# Minibinder design against a CinA C-terminal domain protein

The target is a CinA C-terminal domain-containing protein from the Terrabacteria group.

Target sequence: MADDPLADRSELAGLADLAARLGQRCVALGLHIATVESCTGGLVGHLVTEVPGSSAYFVGGFVTYSDELKRETVGVPHDVLAAHGAVSAQVAMAMATGGRARTGADLAVSVTGIAGPAGGSPSKPVGLTYVAVADALGVAVRRHLWTGDRSENKRQSAAAALELLLERVDAAAASVAGPG

Starting binder sequence: MSDDDKEKEEKLRKLIAEYQEKIKAAGIDDPDILDAVAFAAKFAFKNSKDIDNLSIRYKKFVGKNTEELIISFR

A model of the two together, with the target as the first chain:
């Protein structure tokens, strides 16, 4: 099975477009963002920083690949990790919340999942991914089950992170505009 | 723990049960989702102590194997 090089370029262009749109909205609204990545390995941060001028709204992020780093850098509670495992809604929410608190960003996105090809189980199959965004309005978390290879699953997870961030930025804008 | 804190914690426990029952009544009895609801509510309480403005919403995106839980507070 050979990957289509043109499909890879199209996927990257789509990711770049998402990152650019996110940046435009952040600048327009004066919002700052941060990332807390695990399975994506820094890909979300890379996509954000590919946008010229991203230092105006991107404070930075963490790659919390180990459970220990999730605990130590962004404060994911030990009992939450023990009870639910790293790939869970609870850990994703704790990562995003902790990242927001640690960086002072207005929004923080987290990604934790099983990109494959190994690491899955019957209850947590390869492709299982949680993405969360913490912001002033609260926290949103999404559970995804990707069906690609390792690289495709990582790209889909980064896309989902950028999409959820963009949606939460737009929700913040709607809250300020309000009916009155 | 103050009496005020005990009262807020009891209110939180009742609110969690209420949201979990609403989700179960909608036909959703996934224990991971129910536990995530409890976690999210406790997070909101820890950060704001104002649970009167807590809102929890669950959505399943048909055909995409994607589920969303949104927790809001003010």
């Amino acid at each position: 099975m050979a990957d289509d090089p043109l499909a890879d370029r199209s996927e990257l262009a789509g990711l770049a477009d998402l990152a650019a749109r996110l940046g435009q909205r952040c600048v327009a609204l004066g919002l700052h963002i941060a990332t807390v990545e695990s399975c994506t390995g820094g890909l979300v941060g890379h996509l954000v920083t590919e946008v010229p001028g991203s230092s105006a709204y991107f404070v930075g992020g963490f790659v919390t690949y180990s459970d220990e780093l999730k605990r130590e850098t962004v404060g994911v509670p030990h009992d939450v990790l023990a009870a639910h495992g790293a790939v869970s809604a609870q850990v994703a929410m704790a990562m995003a919340t902790g990242g927001r608190a640690r960086t002072g960003a207005d929004l923080a996105v987290s990604v934790t999942g099983i990109a494959g090809p190994a690491g899955g189980s019957p209850s947590k199959p390869v492709g299982l991914t949680y993405v969360a965004v913490a912001d002033a309005l609260g926290v949103a978390v999404r559970r995804h089950l990707w069906t690609g290879d390792r690289s495709e699953n990582k790209r889909q997870s980064a896309a989902a992170a950028l999409e959820l961030l963009l949606e939460r930025v737009d929700a913040a804008a709607a809250s300020v505009a309000g009916p009155g | 723990m103050s009496d005020d804190d005990k009262e807020k914690e009891e209110k939180l426990r009742k609110l969690i049960a209420e949201y979990q029952e609403k989700i179960k009544a909608a036909g959703i009895d996934d224990p991971d989702i129910l536990d995530a609801v409890a976690f999210a509510a406790k997070f909101a309480f820890k950060n704001s102590k104002d649970i009167d403005n807590l809102s929890i919403r669950y959505k399943k995106f048909v055909g995409k194997n994607t589920e969303e839980l949104i927790i809001s507070f003010r």

Everything said here about structure and binding comes from computational prediction, and none of it has been measured.

## 1. F39I + L69K + I71M

The working design is, for now, the starting binder. Phe39 sits on the binder's helix 2 and touches the target's Val80, Gln90 and Met93. Leu69 and Ile71 lie on strand 2, which pairs backbone to backbone with a target strand. Leu69 meets the target's Val141 and Ile71 meets Val139, each through side chain as well as backbone.

So here's the deal with the F39I + L69K + I71M variant: it is predicted to bind the target far worse. The working design stays as it was. No reliable pose comes out, so there are no new contacts to read. One likely factor is Lys69, which puts a charge where a greasy side chain met Val141, but the trial can't separate the three mutations.

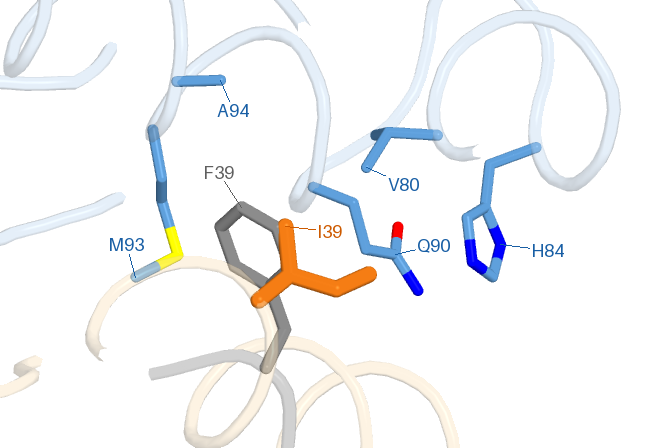
Close-up of F39I near the target's Val80, His84, Gln90, Met93 and Ala94, with the old side chain in gray, the new one in orange and the target in blue. Dashes in these pictures mark polar contacts in a single prediction; some don't hold up in repeat predictions, and the text doesn't count them.

## 2. A36Q + I71V

Ala36, on helix 2, only grazes the target's Ala89, Gln90 and Met93. Ile71 pairs with Val139 through its backbone and rests its side chain on the same residue.

Mutation: A36Q + I71V. Predicted binding call: improved relative to the working design, so both changes are carried forward. Gln36 now settles against Ala89, and Val71 keeps the backbone pairing with Val139. The contacts don't clearly explain the gain. Valine is at least a natural strand residue, so it plausibly costs the pairing nothing.

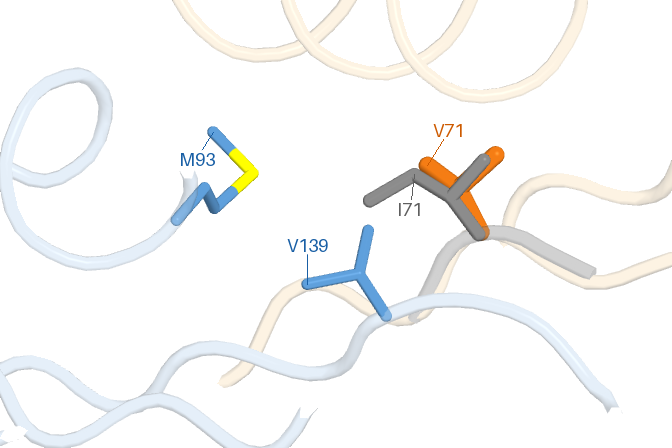
Close-up of I71V beside the target's Met93 and Val139.

## 3. E67K + V71A

Glu67, on strand 2, pairs through its backbone with the target's Arg143, and its acidic side chain suits that basic neighbor. Val71 holds its backbone bond to Val139.

For the binder carrying E67K + V71A, the association with the target is predicted to be disfavored relative to the working design, which stays in place. Both backbone pairings survive, and the binder's Asp35 even gains a hydrogen bond to the target's Gln90. But Lys67 now lies against Arg143, and two positive charges side by side probably hurt. How much Ala71 contributes is unknown.

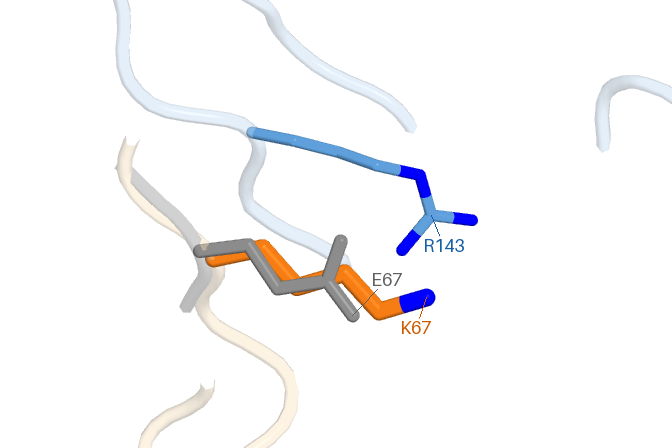
Close-up of E67K at the target's Arg143.

## 4. E68D + V71I

Glu68, on strand 2, touches the target's Arg142 and forms a salt bridge with it, though it also sits near the target's acidic Glu167. Val71 is again paired with Val139, and the mutation there restores the starting residue.

Once the E68D + V71I variant is considered, binding is expected to decrease relative to the working design, which is kept. Asp68 retains the contact and salt bridge with Arg142. Ile71, however, is left with only a slight contact to Val139, and the binder's Thr66 loses its hydrogen bond to the target's His144. Weaker engagement along the strand is the likely reason, though either mutation could be behind it.

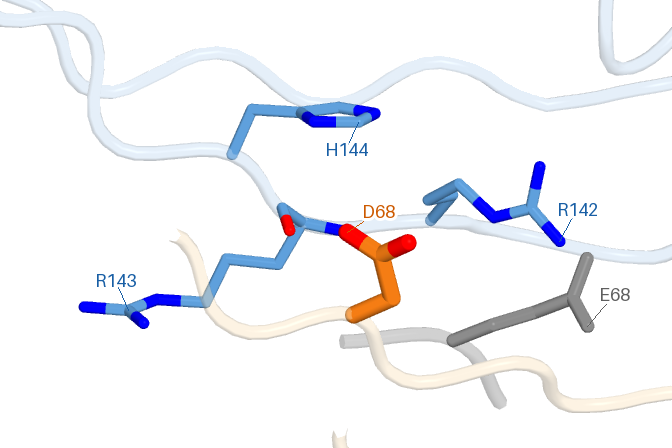
Close-up of E68D near the target's Arg142, Arg143 and His144, with the old binder laid onto the new pose.

## 5. D35S + V71S

Asp35, near the start of helix 2, has a marginal contact with the target's Gln90. Val71 keeps its place opposite Val139.

As a result of D35S + V71S, predicted affinity drops sharply, and the working design is unchanged. The model gives no trustworthy pose. Serine is smaller and more polar than valine, so it is probably a poor neighbor for Val139, but the loss of Asp35's charge can't be ruled out as a cause.

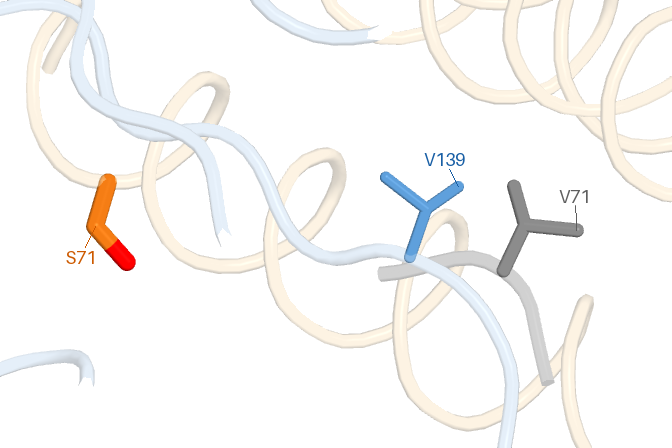
Close-up of V71S by the target's Val139, with the variant laid onto the earlier design's pose.

## 6. N65K + E68R

Asn65, in the loop just before strand 2, pairs backbone to backbone with the target's Leu145 and also rests against it. Glu68 has its salt bridge to Arg142, with Glu167 close by.

It is through N65K + E68R that the binder is modified, and its predicted affinity for the target falls steeply. Neither mutation is kept. The interface can't be placed with any confidence. Arg68 would bring a positive charge to the spot where Glu68 met Arg142, so repulsion is a reasonable guess, with Lys65 as a second suspect.

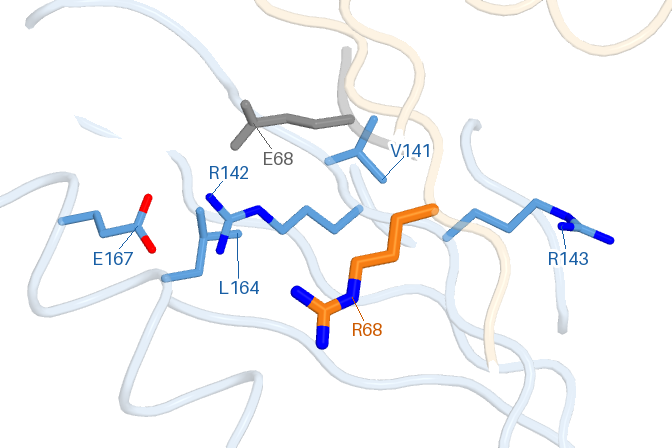
Close-up of E68R among the target's Val141, Arg142, Arg143, Leu164 and Glu167, with the variant laid onto the earlier design's pose.

## 7. F43L + E67L

Phe43, further along helix 2, lies against the target's Ala94 and Thr97. Glu67 pairs through its backbone with Arg143.

So here's the deal with the F43L + E67L variant: it is predicted to bind the target about the same, and the working design is not replaced. Leu43 touches Met93 and Thr97, while Leu67 keeps the backbone pairing and leans on Arg143. Asn65 loses its backbone bond to Leu145. Leucine is still greasy, which may be why the helix contact holds up.

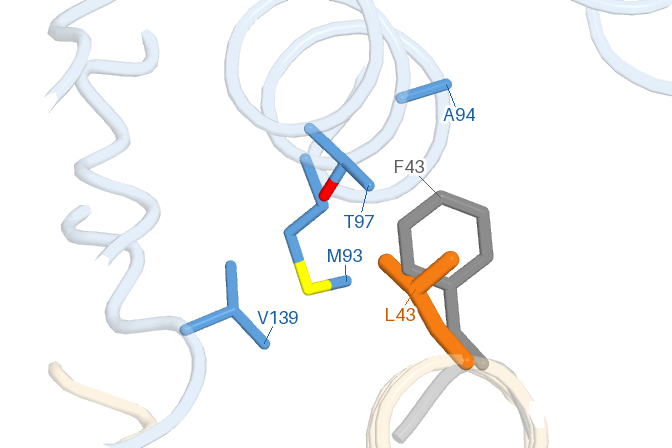
Close-up of F43L near the target's Met93, Ala94, Thr97 and Val139.

## 8. F39A + N65G

Phe39 covers the target's Val80, Gln90 and Met93 from helix 2. Asn65 holds Leu145 through backbone and side chain.

Mutation: F39A + N65G. Predicted binding call: severely weakened relative to the working design, which carries on unaltered. No dependable pose is found. Alanine is far too small to replace the phenylalanine ring, a likely part of the problem, but Gly65 changes a second anchor at the same time.

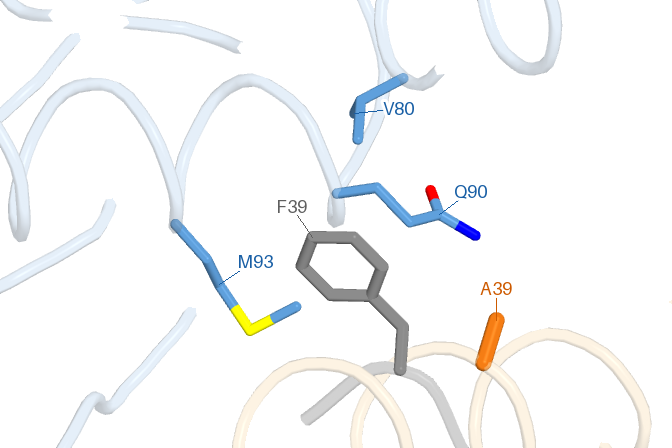
Close-up of F39A near the target's Val80, Gln90 and Met93.

## 9. F39I + L69G

Phe39 has the same three target neighbors. Leu69 pairs with Val141 through its backbone and covers it with its side chain.

For the binder carrying F39I + L69G, the association with the target is predicted to be strongly disfavored relative to the working design, which remains. Once more the pose is unreliable. Gly69 has no side chain to set against Val141, a probable loss, while Ile39 gives up the aromatic ring. The shares of the two are unknown.

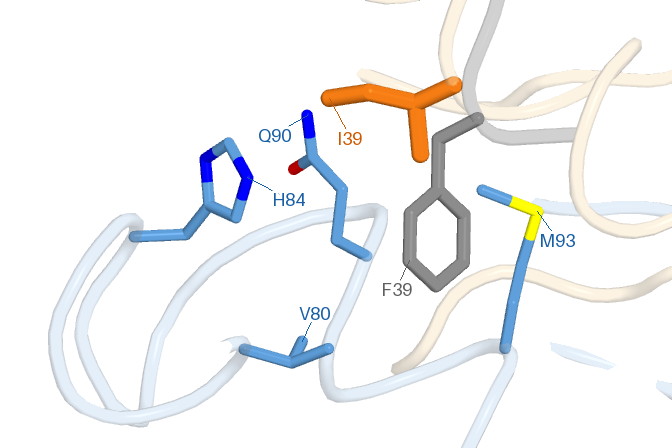
Close-up of F39I near the target's Val80, His84, Gln90 and Met93, with the variant laid onto the earlier design's pose.

## 10. F39Y + A44V + V71I

Phe39 and Val71 keep the contacts already described. Ala44, near the far end of helix 2, has no steady contact with the target.

Once the F39Y + A44V + V71I variant is considered, binding is expected to decrease relative to the working design, which stays. Tyr39 touches the same three residues as Phe39, Val44 still meets nothing steadily, and Ile71 keeps its backbone bond to Val139. The binder's Ser72 even gains a contact with the target's Leu137. These contacts don't explain the decline.

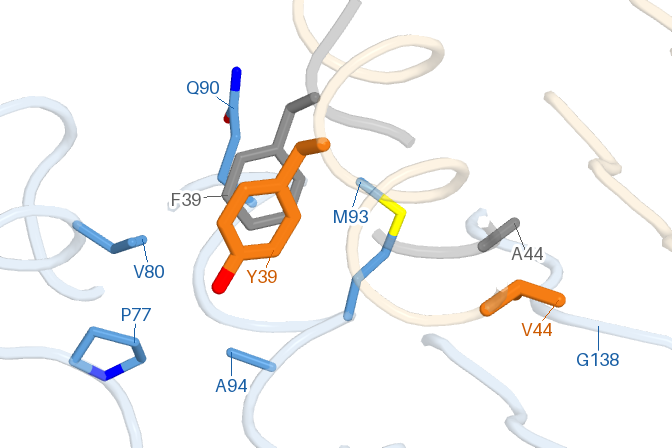
Close-up of F39Y and A44V near the target's Pro77, Val80, Gln90, Met93, Ala94 and Gly138.

## 11. L69F + F73M

Leu69 has its double hold on Val141. Phe73, near the end of strand 2, pairs through its backbone with the target's Leu137.

As a result of L69F + F73M, predicted affinity decreases, and neither mutation is adopted. Phe69 and Met73 keep every contact their predecessors had, so the contact picture offers no explanation. Phenylalanine's extra bulk at 69 may fit less comfortably, but that is only a guess.

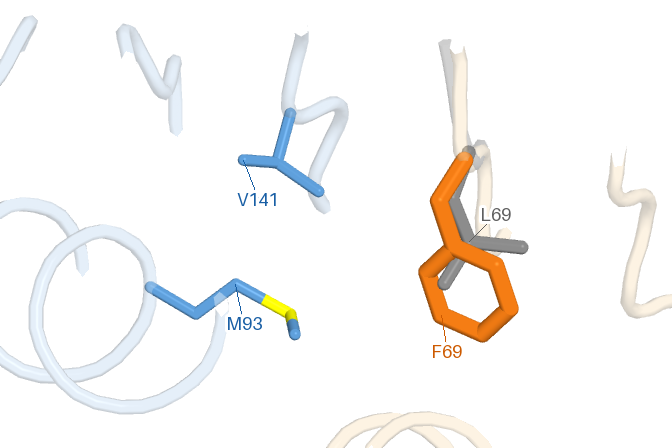
Close-up of L69F near the target's Met93 and Val141.

## 12. Q36L + F43V + I70M

Gln36 rests on Ala89, and Phe43 on Ala94 and Thr97. Ile70, on strand 2, touches the target's Ala140.

It is through Q36L + F43V + I70M that the binder is modified, and its predicted affinity for the target falls. The working design is retained. Leu36 reaches more of the target, adding Gln90 and Met93, and Met70 still touches Ala140. But Val43 has only a faint contact with Thr97, and Leu69 loses its side-chain contact with Val141. Valine's smaller size at 43 is a plausible reason.

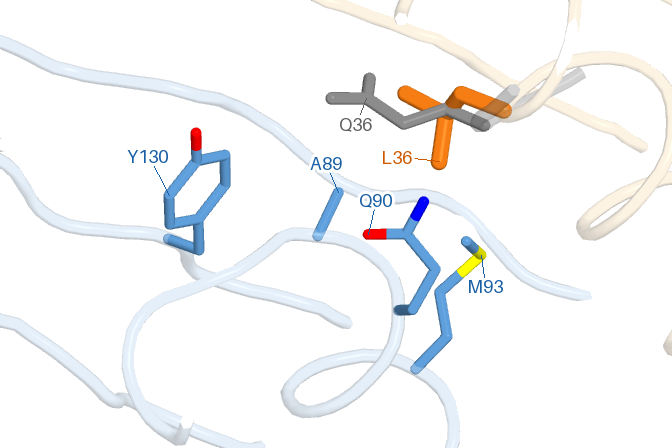
Close-up of Q36L near the target's Ala89, Gln90, Met93 and Tyr130.

## 13. F43Y + T66I + F73V

Phe43 lies on Ala94 and Thr97. Thr66, at the start of strand 2, touches His144 and hydrogen-bonds to it. Phe73 pairs with Leu137 through its backbone.

So here's the deal with the F43Y + T66I + F73V variant: it is predicted to bind the target better, and all three mutations join the working design. Tyr43 keeps both contacts. Ile66 gives up the hydrogen bond but still rests on His144, and Val73 adds side-chain contact with Leu137. Elsewhere, the binder's Asp32 gains a hydrogen bond to Gln90, and Asp35 gains them to His84 and Gln90. This new polar contact probably helps, though no single mutation can claim it.

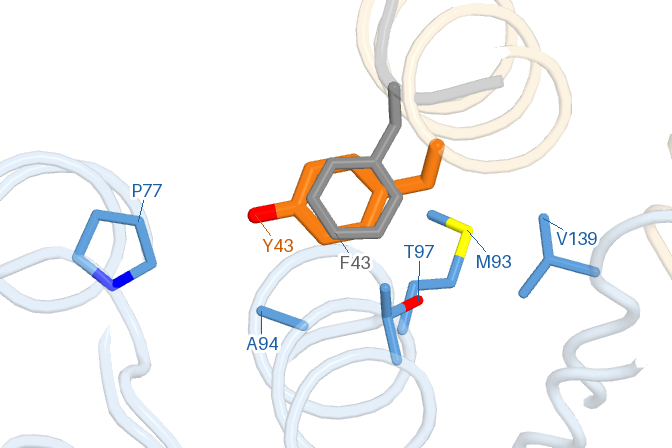
Close-up of F43Y near the target's Pro77, Met93, Ala94, Thr97 and Val139.

## 14. D35E + F39E + L69P

Asp35 now hydrogen-bonds to His84 and Gln90. Phe39 touches Val80, Gln90 and Met93, and Leu69 is paired with Val141.

Mutation: D35E + F39E + L69P. Predicted binding call: drastically weakened relative to the working design, which is left alone. The pose is not credible enough to read contacts from. Glu39 would set a charge beside greasy Val80 and Met93, a likely penalty, but Pro69 in a paired strand is just as suspect.

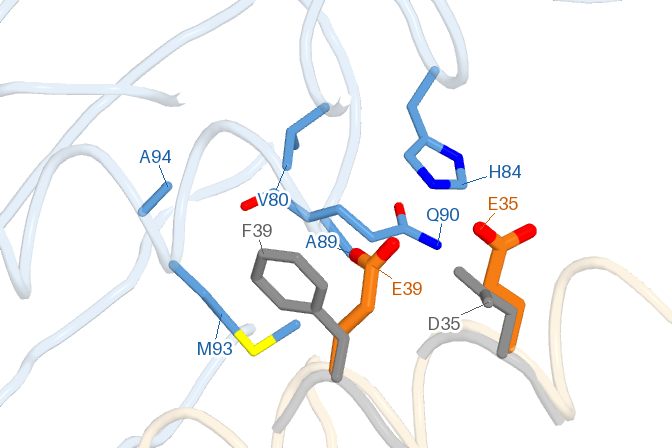
Close-up of F39E and D35E near the target's Val80, His84, Ala89, Gln90, Met93 and Ala94, with the variant laid onto the earlier design's pose.

## 15. Q36A + E68S

Gln36 rests on Ala89, and the mutation brings back the starting alanine. Glu68 has its salt bridge to Arg142, with the acidic Glu167 nearby.

For the binder carrying Q36A + E68S, the association with the target is predicted to be favored over the working design, and both mutations are carried forward. The pose shifts. Ala36 now touches Met93, and Ser68 keeps hold of Arg142 with a hydrogen bond. The binder's Asp30 gains a salt bridge to Arg143 and a hydrogen bond to Tyr130, while Asp32 and Asp35 lose the hydrogen bonds gained two trials earlier. Taking an acid away from Glu167 may be part of the benefit.

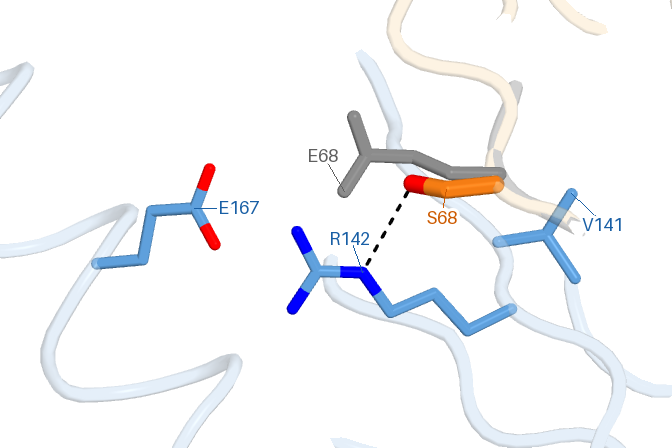
Close-up of E68S near the target's Val141, Arg142 and Glu167.

## The final design

The working design after trial 15 is the best overall, and it is predicted to bind far better than the starting binder. It differs from the start by F43Y + T66I + E68S + I71V + F73V.

Final binder sequence: MSDDDKEKEEKLRKLIAEYQEKIKAAGIDDPDILDAVAFAAKYAFKNSKDIDNLSIRYKKFVGKNIESLIVSVR

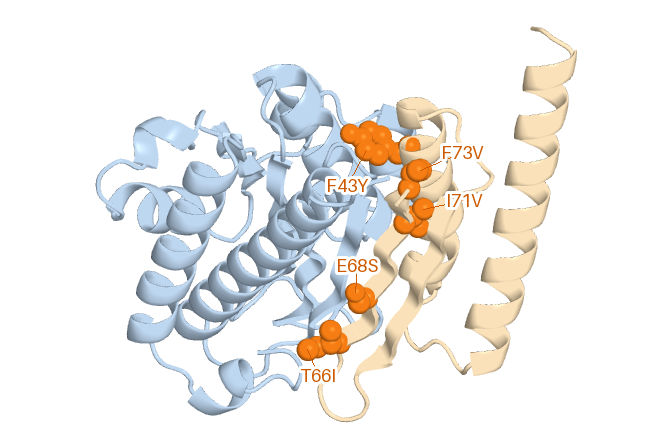
The whole final complex, with the target in pale blue, the binder in pale orange and the side chains that differ from the start as orange spheres.

## What this target wants from a binder

The predictions favor a binder that does two things: it adds a strand alongside the target's 137–145 stretch, and it lays a helix over the target's helix around Gln90 to Thr97.

On the strand, positions 67, 69, 71 and 73 carry the backbone pairing. Position 69 favors leucine: lysine, glycine, proline and phenylalanine all appear in trials that lose, though always with partners. Valine is the favored choice at 71 and 73. At 71, alanine, serine, methionine and a return to isoleucine all come with weaker predicted binding, again never alone.

On the helix, position 39 favors phenylalanine. Isoleucine, alanine and glutamate accompany collapses, and even tyrosine accompanies a decline. Position 43 favors a large side chain, with tyrosine in the final design, leucine in a neutral trial and valine in a losing one. Position 36 is less clear, since both glutamine and alanine arrive in winning trials.

The target's Arg142 and Arg143 make positive charge a poor bet at 67 and 68. Serine serves well at 68, and acidic Asp30 is well placed for Arg143. Asp35 and Asn65 are best left alone, because every trial that changes either one fails badly, though the blame is shared there too. Above all, avoid putting charge into the greasy contacts at 39 and 69, or shrinking the side chains there.